Biochemist: The target is a lipocalin-like domain-containing protein from Mucilaginibacter, possibly just one domain of it.

Target sequence: MKNPLVYFLLFLLLLVYGCSGNKSNNPNPTALAPVGTFNGHFEVIHHRSVSIDSASANITLEMQAATGYKITGDTATVHEGSYGGFIVYQANNTIYFQDHDTYLAAGAAAKVHLNGLYSYSYDGTTLQIGYHSYLDTLVLKYNLKKVN

Starting binder: SEDEVFERMVDLAQHIRMLKQVYRDNNGQDEALSERVRDIIRGLQAELAELFKGASPEIVEFVKEIAQ

The predicted pose of the binder on its target:
Amino acid sequence: MKNPLVYFLLFLLLLVYGCSGNKSNNPNPTALAPVGTFNGHFEVIHHRSVSIDSASANITLEMQAATGYKITGDTATVHEGSYGGFIVYQANNTIYFQDHDTYLAAGAAAKVHLNGLYSYSYDGTTLQIGYHSYLDTLVLKYNLKKVN
Amino acid sequence: SEDEVFERMVDLAQHIRMLKQVYRDNNGQDEALSERVRDIIRGLQAELAELFKGASPEIVEFVKEIAQ
């Protein structure tokens, strides 16, 4: 019993490493480095033991290489008006966001911060950003369009 | 909860590992980026060390392997 569980956990770890560790010299589908102003839908999904809870907001994400990122729009209840620096790592289609404010994970009333490591796709028009916690109990999704 | 703390530890380790790769790939070409990435890594390592104080040796070893 426990041996299969140990192998399952090791297998999951390899999948996580494989996705994140598919390296700079592995040809990934080209994702453009996102720069500009993007508007759209944010969703947070909590996978609890007996329920799935979700909340959403329409937000604007501004990304500029020289000045960083900023979230605006509907920041009243679900998503915080996060801002700070970011680093795009195109080799594995990830962005690291560094929220300028101190991040506090406080209770169920805490707003989501755009902070930490995310996967992304971007084709010049549609920007999708995603996060899954290790045990998949928290999922964050940004589905955004470039504004012109 | 214990699951939330464990998930935070794994997240920190994955962030550290990715940022180390960014640092290596930059290879000193952009000195400002290298310094910024190094400073971020140090901050994440400090937070991880605080979380390790409450974690079992098996969990600590597992998380350290991820952060390589």
């Amino acid at each position: 019993m426990k041996n299969p569980l140990v192998y399952f956990l090791l297998f999951l770890l390899l999948l996580v490493y494989g996705c994140s560790g598919n390296k700079s010299n592995n040809p990934n589908p080209t994702a453009l480095a996102p720069v500009g102003t993007f508007n759209g839908h944010f969703e947070v999904i909590h996978h609890r033991s007996v329920s799935i809870d979700s909340a959403s907001a329409n937000i604007t994400l501004e990304m500029q290489a020289a000045t960083g990122y900023k979230i605006t729009g509907d920041t009243a209840t679900v998503h915080e008006g996060s801002y700070g620096g970011f680093i795009v790592y195109q080799a594995n289609n990830t962005i690291y966001f560094q929220d300028h404010d101190t991040y506090l994970a406080a209770g169920a009333a805490a707003k989501v911060h755009l902070n930490g490591l995310y996967s992304y796709s971007y084709d010049g028009t549609t920007l999708q950003i995603g996060y899954h916690s290790y045990l998949d109990t928290l999922v964050l999704k940004y589905n955004l369009k470039k504004v012109n | 909860s214990e699951d939330e703390v464990f998930e935070r530890m794994v997240d920190l380790a994955q962030h550290i590992r990715m940022l180390k790769q960014v640092y290596r790939d930059n290879n000193g070409q952009d000195e400002a980026l290298s310094e910024r990435v190094r400073d971020i890594i140090r901050g994440l390592q400090a937070e991880l060390a605080e979380l390790f104080k409450g974690a079992s040796p098996e969990i600590v070893e597992f998380v350290k392997e991820i952060a390589q």

Structural biologist: Every structure and binding outcome here comes from computation, and nothing is measured.

Biochemist: The first step pairs E7Y with D11S in the binder's first helix. Glu7 hydrogen-bonds to the target's Ser133, Thr137 and Leu135 backbone, while Asp11 hydrogen-bonds to its Tyr131. Would predicted binding be better or worse?

Structural biologist: Far worse, and the variant has no reliable placement on the target. Losing both carboxylates probably dismantles those hydrogen bonds, though the substitutions can't be judged separately.

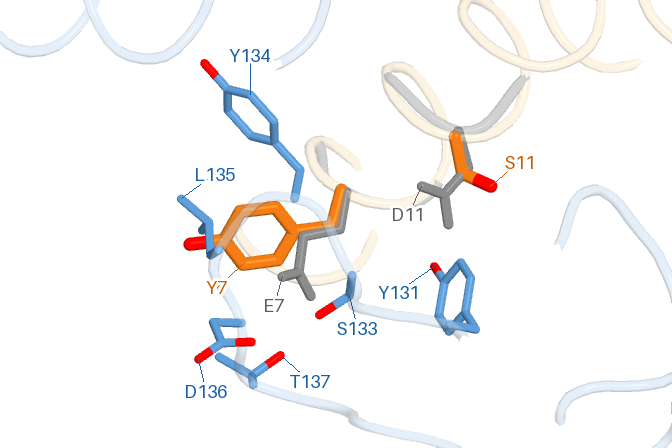
E7Y and D11S laid onto the earlier pose near target Tyr131, Ser133, Leu135 and Thr137, with old side chains gray, new ones orange and target residues blue. Here and below, any dashes link polar atoms that lie close in one sampled model; the text goes by what most predictions agree on, which may be fewer bonds.

Biochemist: Ala67, in the binder's third helix, has no steady contact with the target. Does A67S weaken or strengthen the modelled association?

Structural biologist: It does neither. Ser67 makes no lasting contact either, and although the pose shifts and trades some contacts elsewhere, the starting design remains the running best.

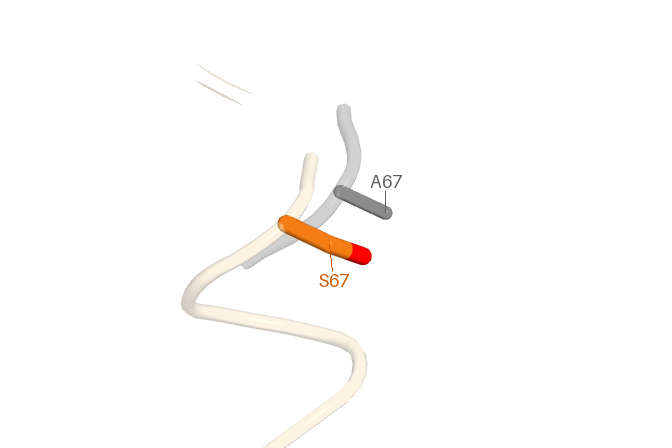
A67S, with no target residue close enough to draw.

Biochemist: The binder's Asp25, in the first helix, hydrogen-bonds to the target's Tyr89 and rests against it. Is D25K predicted to be harmful or helpful?

Structural biologist: Very harmful, with no dependable pose. Lysine is longer, oppositely charged and unable to accept a hydrogen bond from the tyrosine hydroxyl, any of which could matter.

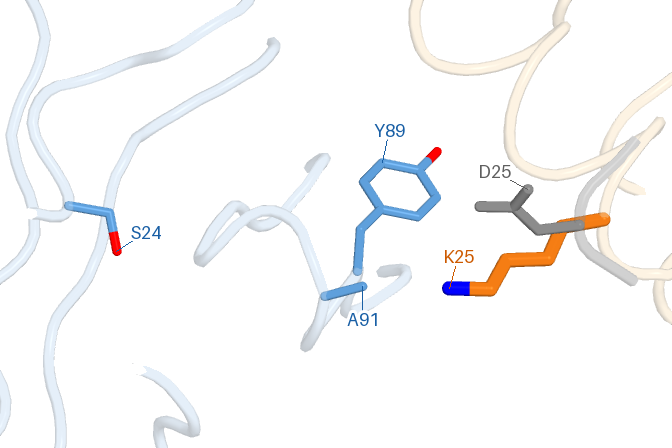
D25K near target Tyr89 and Ala91.

Biochemist: Ile40, in the binder's second helix, lies against the target's Tyr96 and Gln98. In which direction does I40T push predicted binding?

Structural biologist: Downward, and the docking becomes uncertain. Threonine keeps the branched shape but is smaller and more polar, so it probably covers this patch of the target's strands less well.

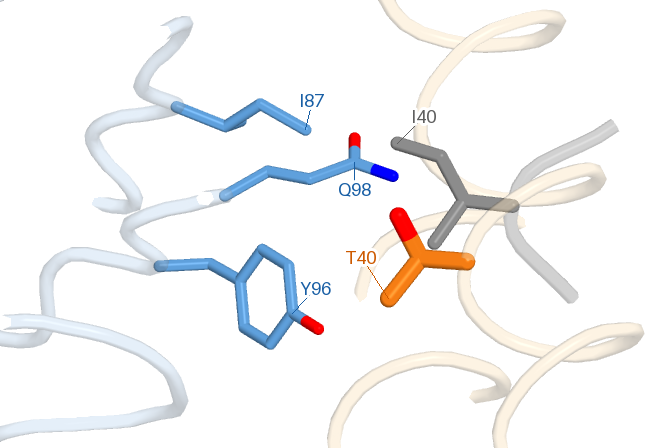
I40T near target Ile87, Tyr96 and Gln98.

Biochemist: Back at the binder's Asp25, the partner of target Tyr89, is D25Q likely to make the model stickier?

Structural biologist: No, likely far less sticky, again without a trustworthy pose. Glutamine can accept hydrogen bonds, so polarity alone seems insufficient. Taken with lysine, this suggests a need for aspartate's short reach, its negative charge or both.

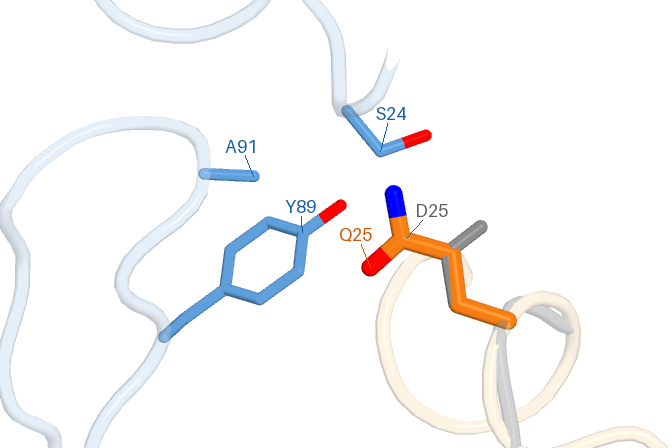
D25Q laid onto the earlier pose near target Tyr89 and Ala91.

Biochemist: The binder's Leu33, in the second helix, meets target Ile87, and its Phe62, in the third, grazes target Leu13 and Tyr134. Would L33M with F62L be expected to bind better or worse?

Structural biologist: Much worse, with no convincing placement. Both positions stay hydrophobic, so shape may matter, either at the interface or between the binder's helices. I can't tell which substitution is responsible.

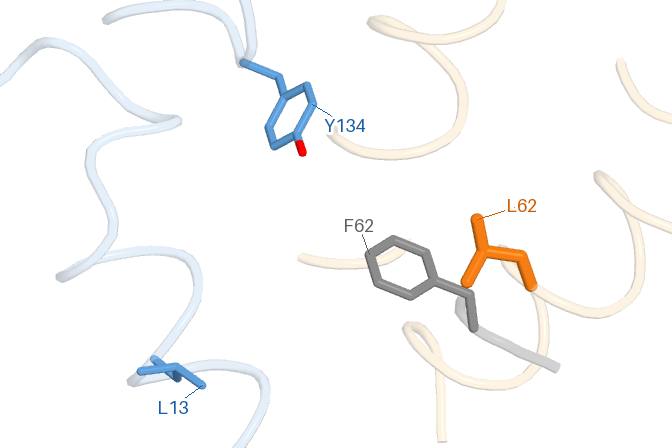
F62L near target Leu13 and Tyr134.

Biochemist: Met18, in the binder's first helix, sits against the target's Tyr89 and Leu117. Does M18F weaken or strengthen the predicted association?

Structural biologist: It strengthens it, giving a new running best. Phe18 keeps both partners and also reaches the target's Thr94, although the binder's Gln21 slips off Tyr89. A rigid nonpolar ring may suit this largely hydrophobic surface better than flexible methionine.

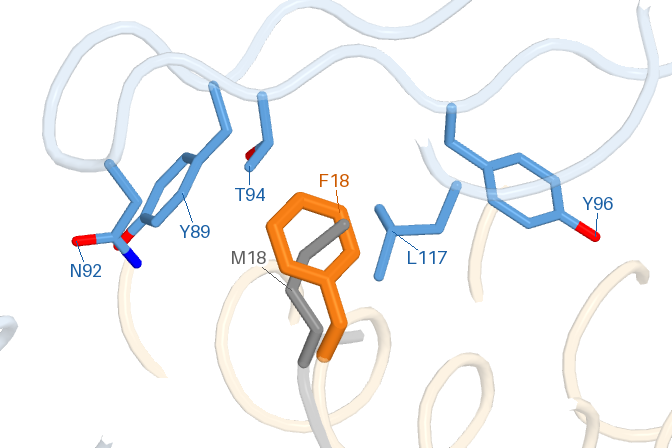
M18F near target Tyr89, Thr94 and Leu117.

Biochemist: The binder's Leu44, in the second helix, only brushes target Tyr96. Is L44F harmful or helpful to the modelled complex?

Structural biologist: Harmful, even though Phe44 makes fuller contact with Tyr96. The binder's Arg36 also leaves the target's Ile87 and hydrogen-bonds to its Gln98, so the extra bulk may be disturbing how this helix sits.

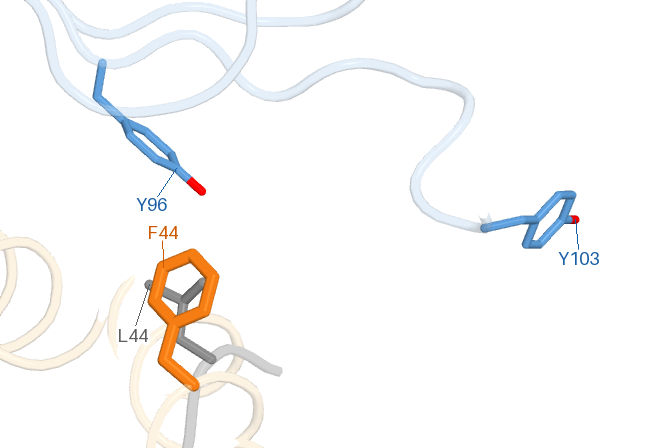
L44F near target Tyr96 and Tyr103.

Biochemist: The binder's Ile40 still rests on target Tyr96 and Gln98. Which way does I40L move computed binding?

Structural biologist: Upward, so it joins M18F in the running best. Leu40 keeps Gln98 but loses Tyr96, while the binder's Gln21 regains target Tyr89. Those contacts don't clearly explain the gain. Leucine favors helices more than isoleucine or threonine does, which may contribute.

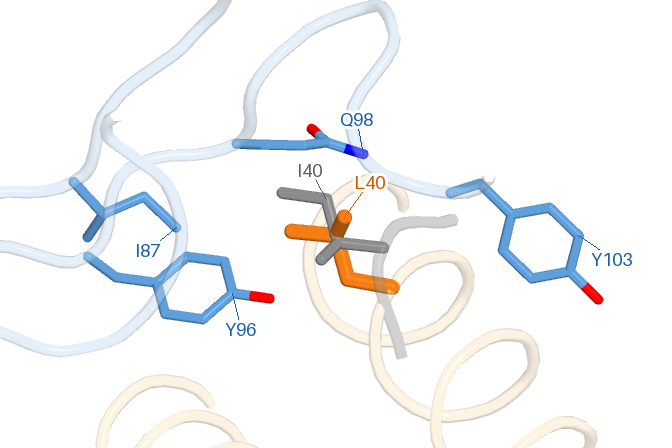
I40L near target Ile87, Tyr96 and Gln98.

Biochemist: The binder's Glu7 still hydrogen-bonds to the target's Ser133, Thr137 and Leu135 backbone, and leans on Leu135 and Thr137. Is E7L alone predicted to make the binder stickier?

Structural biologist: No, far less sticky, and no pose is credible. Leucine could offer nonpolar contact, but its side chain forms no hydrogen bonds. That points to the carboxylate as an anchor on this target loop, consistent with the earlier variant containing E7Y.

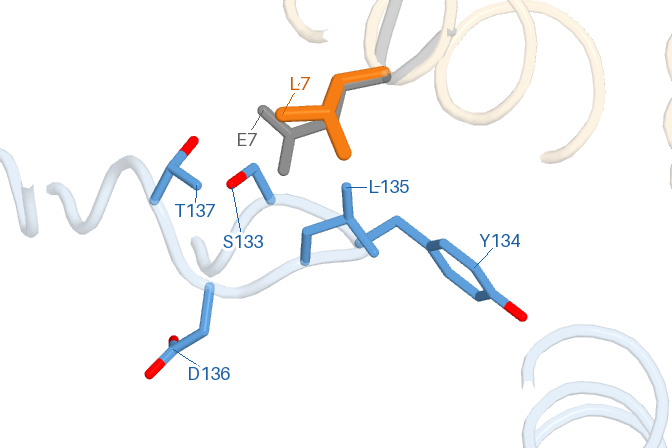
E7L laid onto the earlier pose near target Ser133, Leu135 and Thr137.

Biochemist: His15, in the binder's first helix, touches the target's Tyr96, Gly116 and Leu117, and hydrogen-bonds to the Leu117 backbone. Would modelled binding be better or worse after H15Q?

Structural biologist: Better, and the running best takes it on. Gln15 gives up Gly116 and Leu117 but stays against Tyr96 and now hydrogen-bonds to it. An amide may fit beside that tyrosine more comfortably than the histidine ring does.

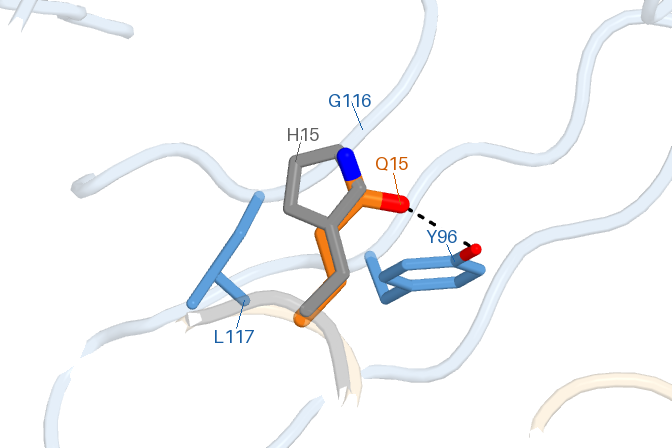
H15Q near target Tyr96, Gly116 and Leu117.

Biochemist: The binder's Phe18 now contacts target Tyr89, Tyr96 and Leu117. Does F18Y weaken or strengthen the computed association?

Structural biologist: It weakens it. Tyr18 keeps those partners and even adds a hydrogen bond to the backbone of target Ile87. Perhaps that bond doesn't repay the cost of stripping water from a hydroxyl in such nonpolar surroundings.

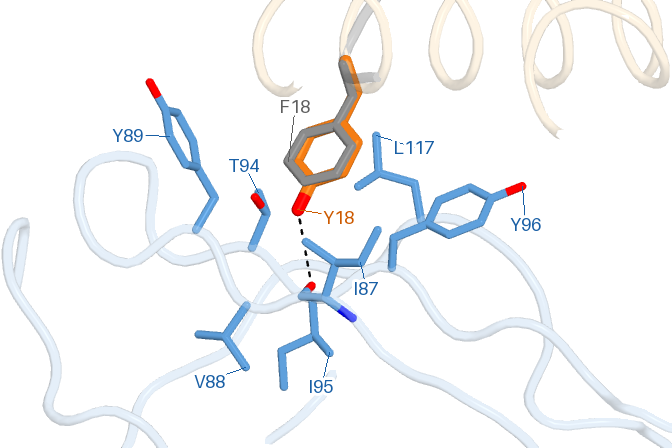
F18Y near target Ile87, Tyr89, Tyr96 and Leu117.

Biochemist: Is L44I expected to be harmful or helpful, given that the binder's Leu44 just skims target Tyr96?

Structural biologist: Neither; it is roughly neutral and isn't kept. Ile44 touches Tyr96 just as lightly, and the binder's Phe18 picks up target Ile87. Position 44 seems to tolerate a reshaped side chain of the same size more readily than a larger ring.

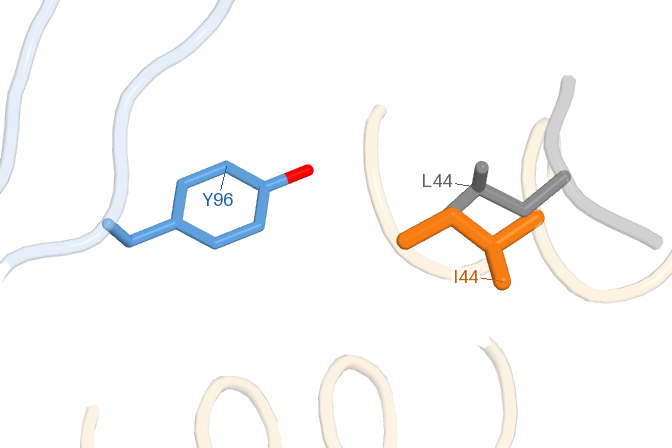
L44I near target Tyr96.

Biochemist: The binder's Leu40 rests on target Gln98. In which direction does L40F push predicted binding?

Structural biologist: Downward. Phe40 reaches no new partner beyond Gln98, and the binder's Gln21 loses target Tyr89. With threonine also faring poorly, a medium-sized aliphatic side chain looks like the best fit here.

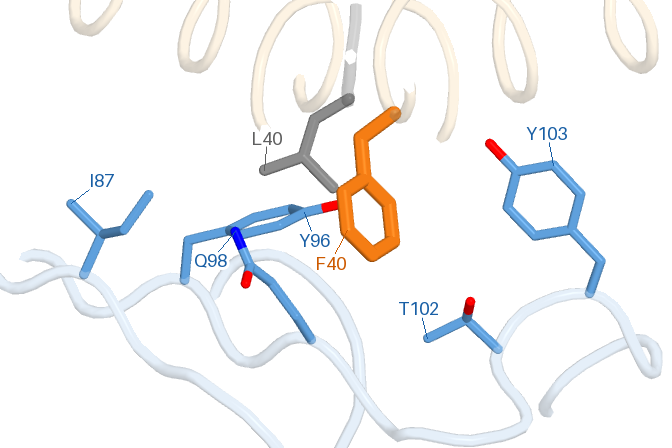
L40F near target Tyr96, Gln98 and Tyr103.

Biochemist: In the binder's first helix, Asp3 touches target Leu135, while Phe18 meets target Tyr89, Tyr96 and Leu117. Is D3E with F18H likely to make the model stickier?

Structural biologist: No, likely less sticky. Glu3 keeps Leu135, and His18 keeps Tyr89 and Leu117 but loses Tyr96. Gains elsewhere, including a hydrogen bond from the binder's Glu7 to the target's Tyr134 backbone, don't compensate. A penalty for polarity at position 18 would agree with F18Y, but D3E could also contribute.

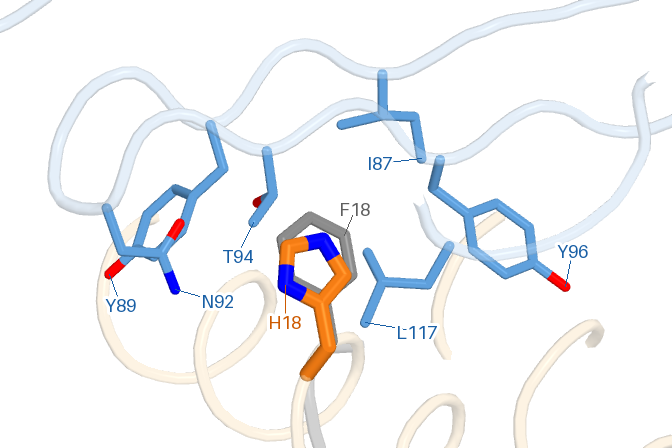
F18H near target Tyr89, Tyr96 and Leu117.

Biochemist: The binder's Gln15 hydrogen-bonds to target Tyr96, and its Phe18 touches that same tyrosine along with Tyr89 and Leu117. Would Q15N with F18V be predicted to bind better or worse?

Structural biologist: Better, and both enter the running best. Asn15 touches Tyr96 without the hydrogen bond, and Val18 keeps Tyr89 and Leu117 but loses Tyr96. Meanwhile the binder's Val22, Leu33 and Leu40 gain contact with the target's Tyr89, Ile87 and Tyr96, respectively. The smaller pair may let both helices settle against the strands, though neither substitution can take the credit alone.

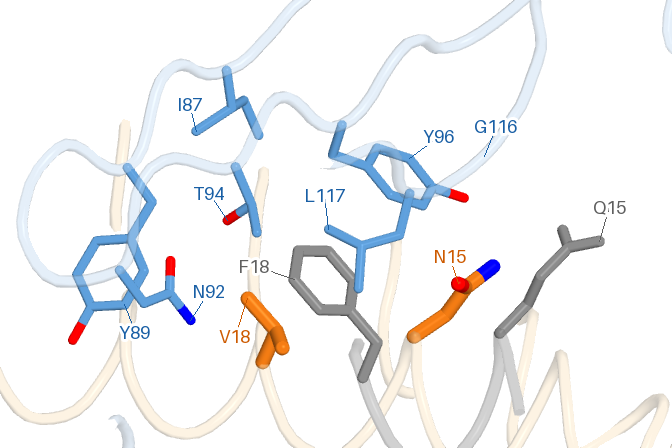
Q15N and F18V near target Tyr89, Tyr96 and Leu117.

Biochemist: Arg17, in the binder's first helix, has no lasting target contact in the running best. Does R17K weaken or strengthen the modelled association?

Structural biologist: It does neither, so arginine stays. Lys17 finds no steady partner either, and preserving the positive charge probably leaves little for the target to distinguish.

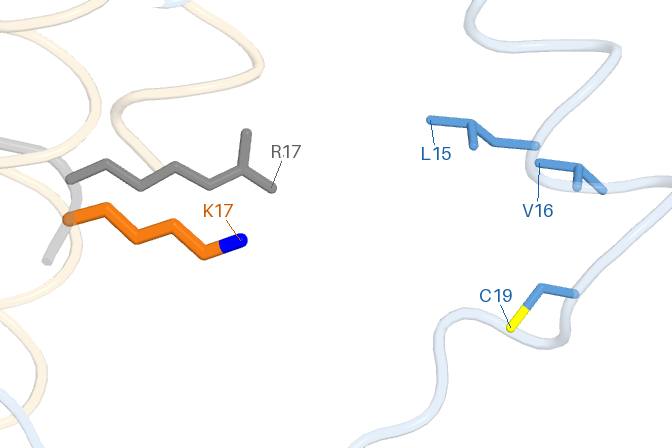
R17K near target Leu15, Val16 and Cys19.

Biochemist: Further along that helix, the binder's Val22 lies against target Tyr89. Is V22L predicted to be harmful or helpful?

Structural biologist: Roughly neutral, and it isn't carried forward. Leu22 keeps Tyr89, while the binder's Glu7 loses its packing against target Thr137 but retains its hydrogen bonds. Either aliphatic side chain seems adequate beside this tyrosine.

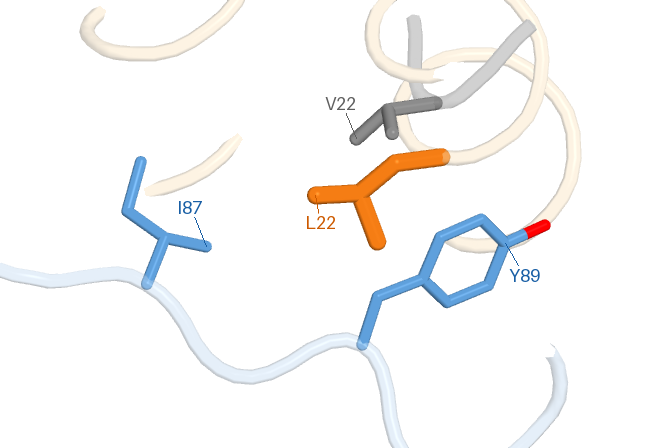
V22L near target Ile87 and Tyr89.

Biochemist: Which design comes out best overall?

Structural biologist: The one carrying H15N, M18V and I40L relative to the start. It is predicted to bind far better than the starting design, with a confidently modelled interface.

Its sequence is: SEDEVFERMVDLAQNIRVLKQVYRDNNGQDEALSERVRDLIRGLQAELAELFKGASPEIVEFVKEIAQ

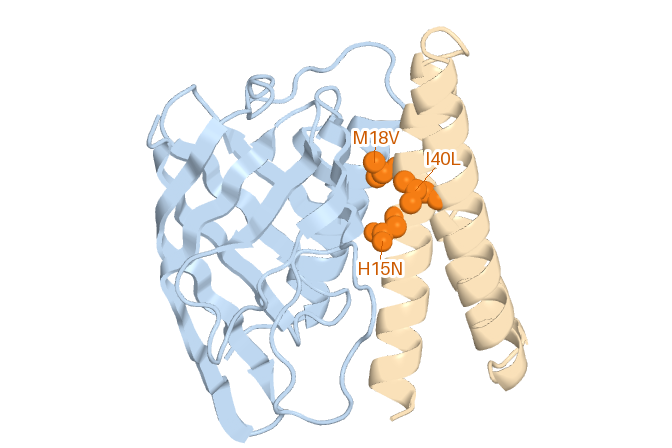
The final complex, with the target pale blue, the binder pale orange and side chains that differ from the start as orange spheres.

Biochemist: What does this target want from a binder?

Structural biologist: The predictions favor polar anchors at both ends of the first helix's binding face. The binder's Glu7 holds the target's Ser133, Leu135 and Thr137, and its Asp25 holds target Tyr89. The binder's Asp11 also hydrogen-bonds to target Tyr131, though it is never changed alone.

Around these, they favor modest nonpolar side chains. The binder's Val18 meets target Tyr89 and Leu117, valine or leucine at binder position 22 meets Tyr89, and the binder's Leu40 covers target Tyr96 and Gln98. Binder position 15 does well with an amide beside Tyr96, with asparagine alongside Val18 the best combination tried, and position 44 accepts leucine or isoleucine. The binder's Phe6, Val10 and Phe62 also rest on target Tyr134, its Leu19 on Tyr96 and its Leu33 on Ile87, although their individual importance is untested.

On the binder, the predictions argue against replacing Glu7 or Asp25, putting polar rings at 18, using threonine at 40 or phenylalanine at 40 or 44, and combining L33M with F62L. Fit seems to matter more than added contact, since an extra hydrogen bond or a larger ring can accompany weaker predicted binding.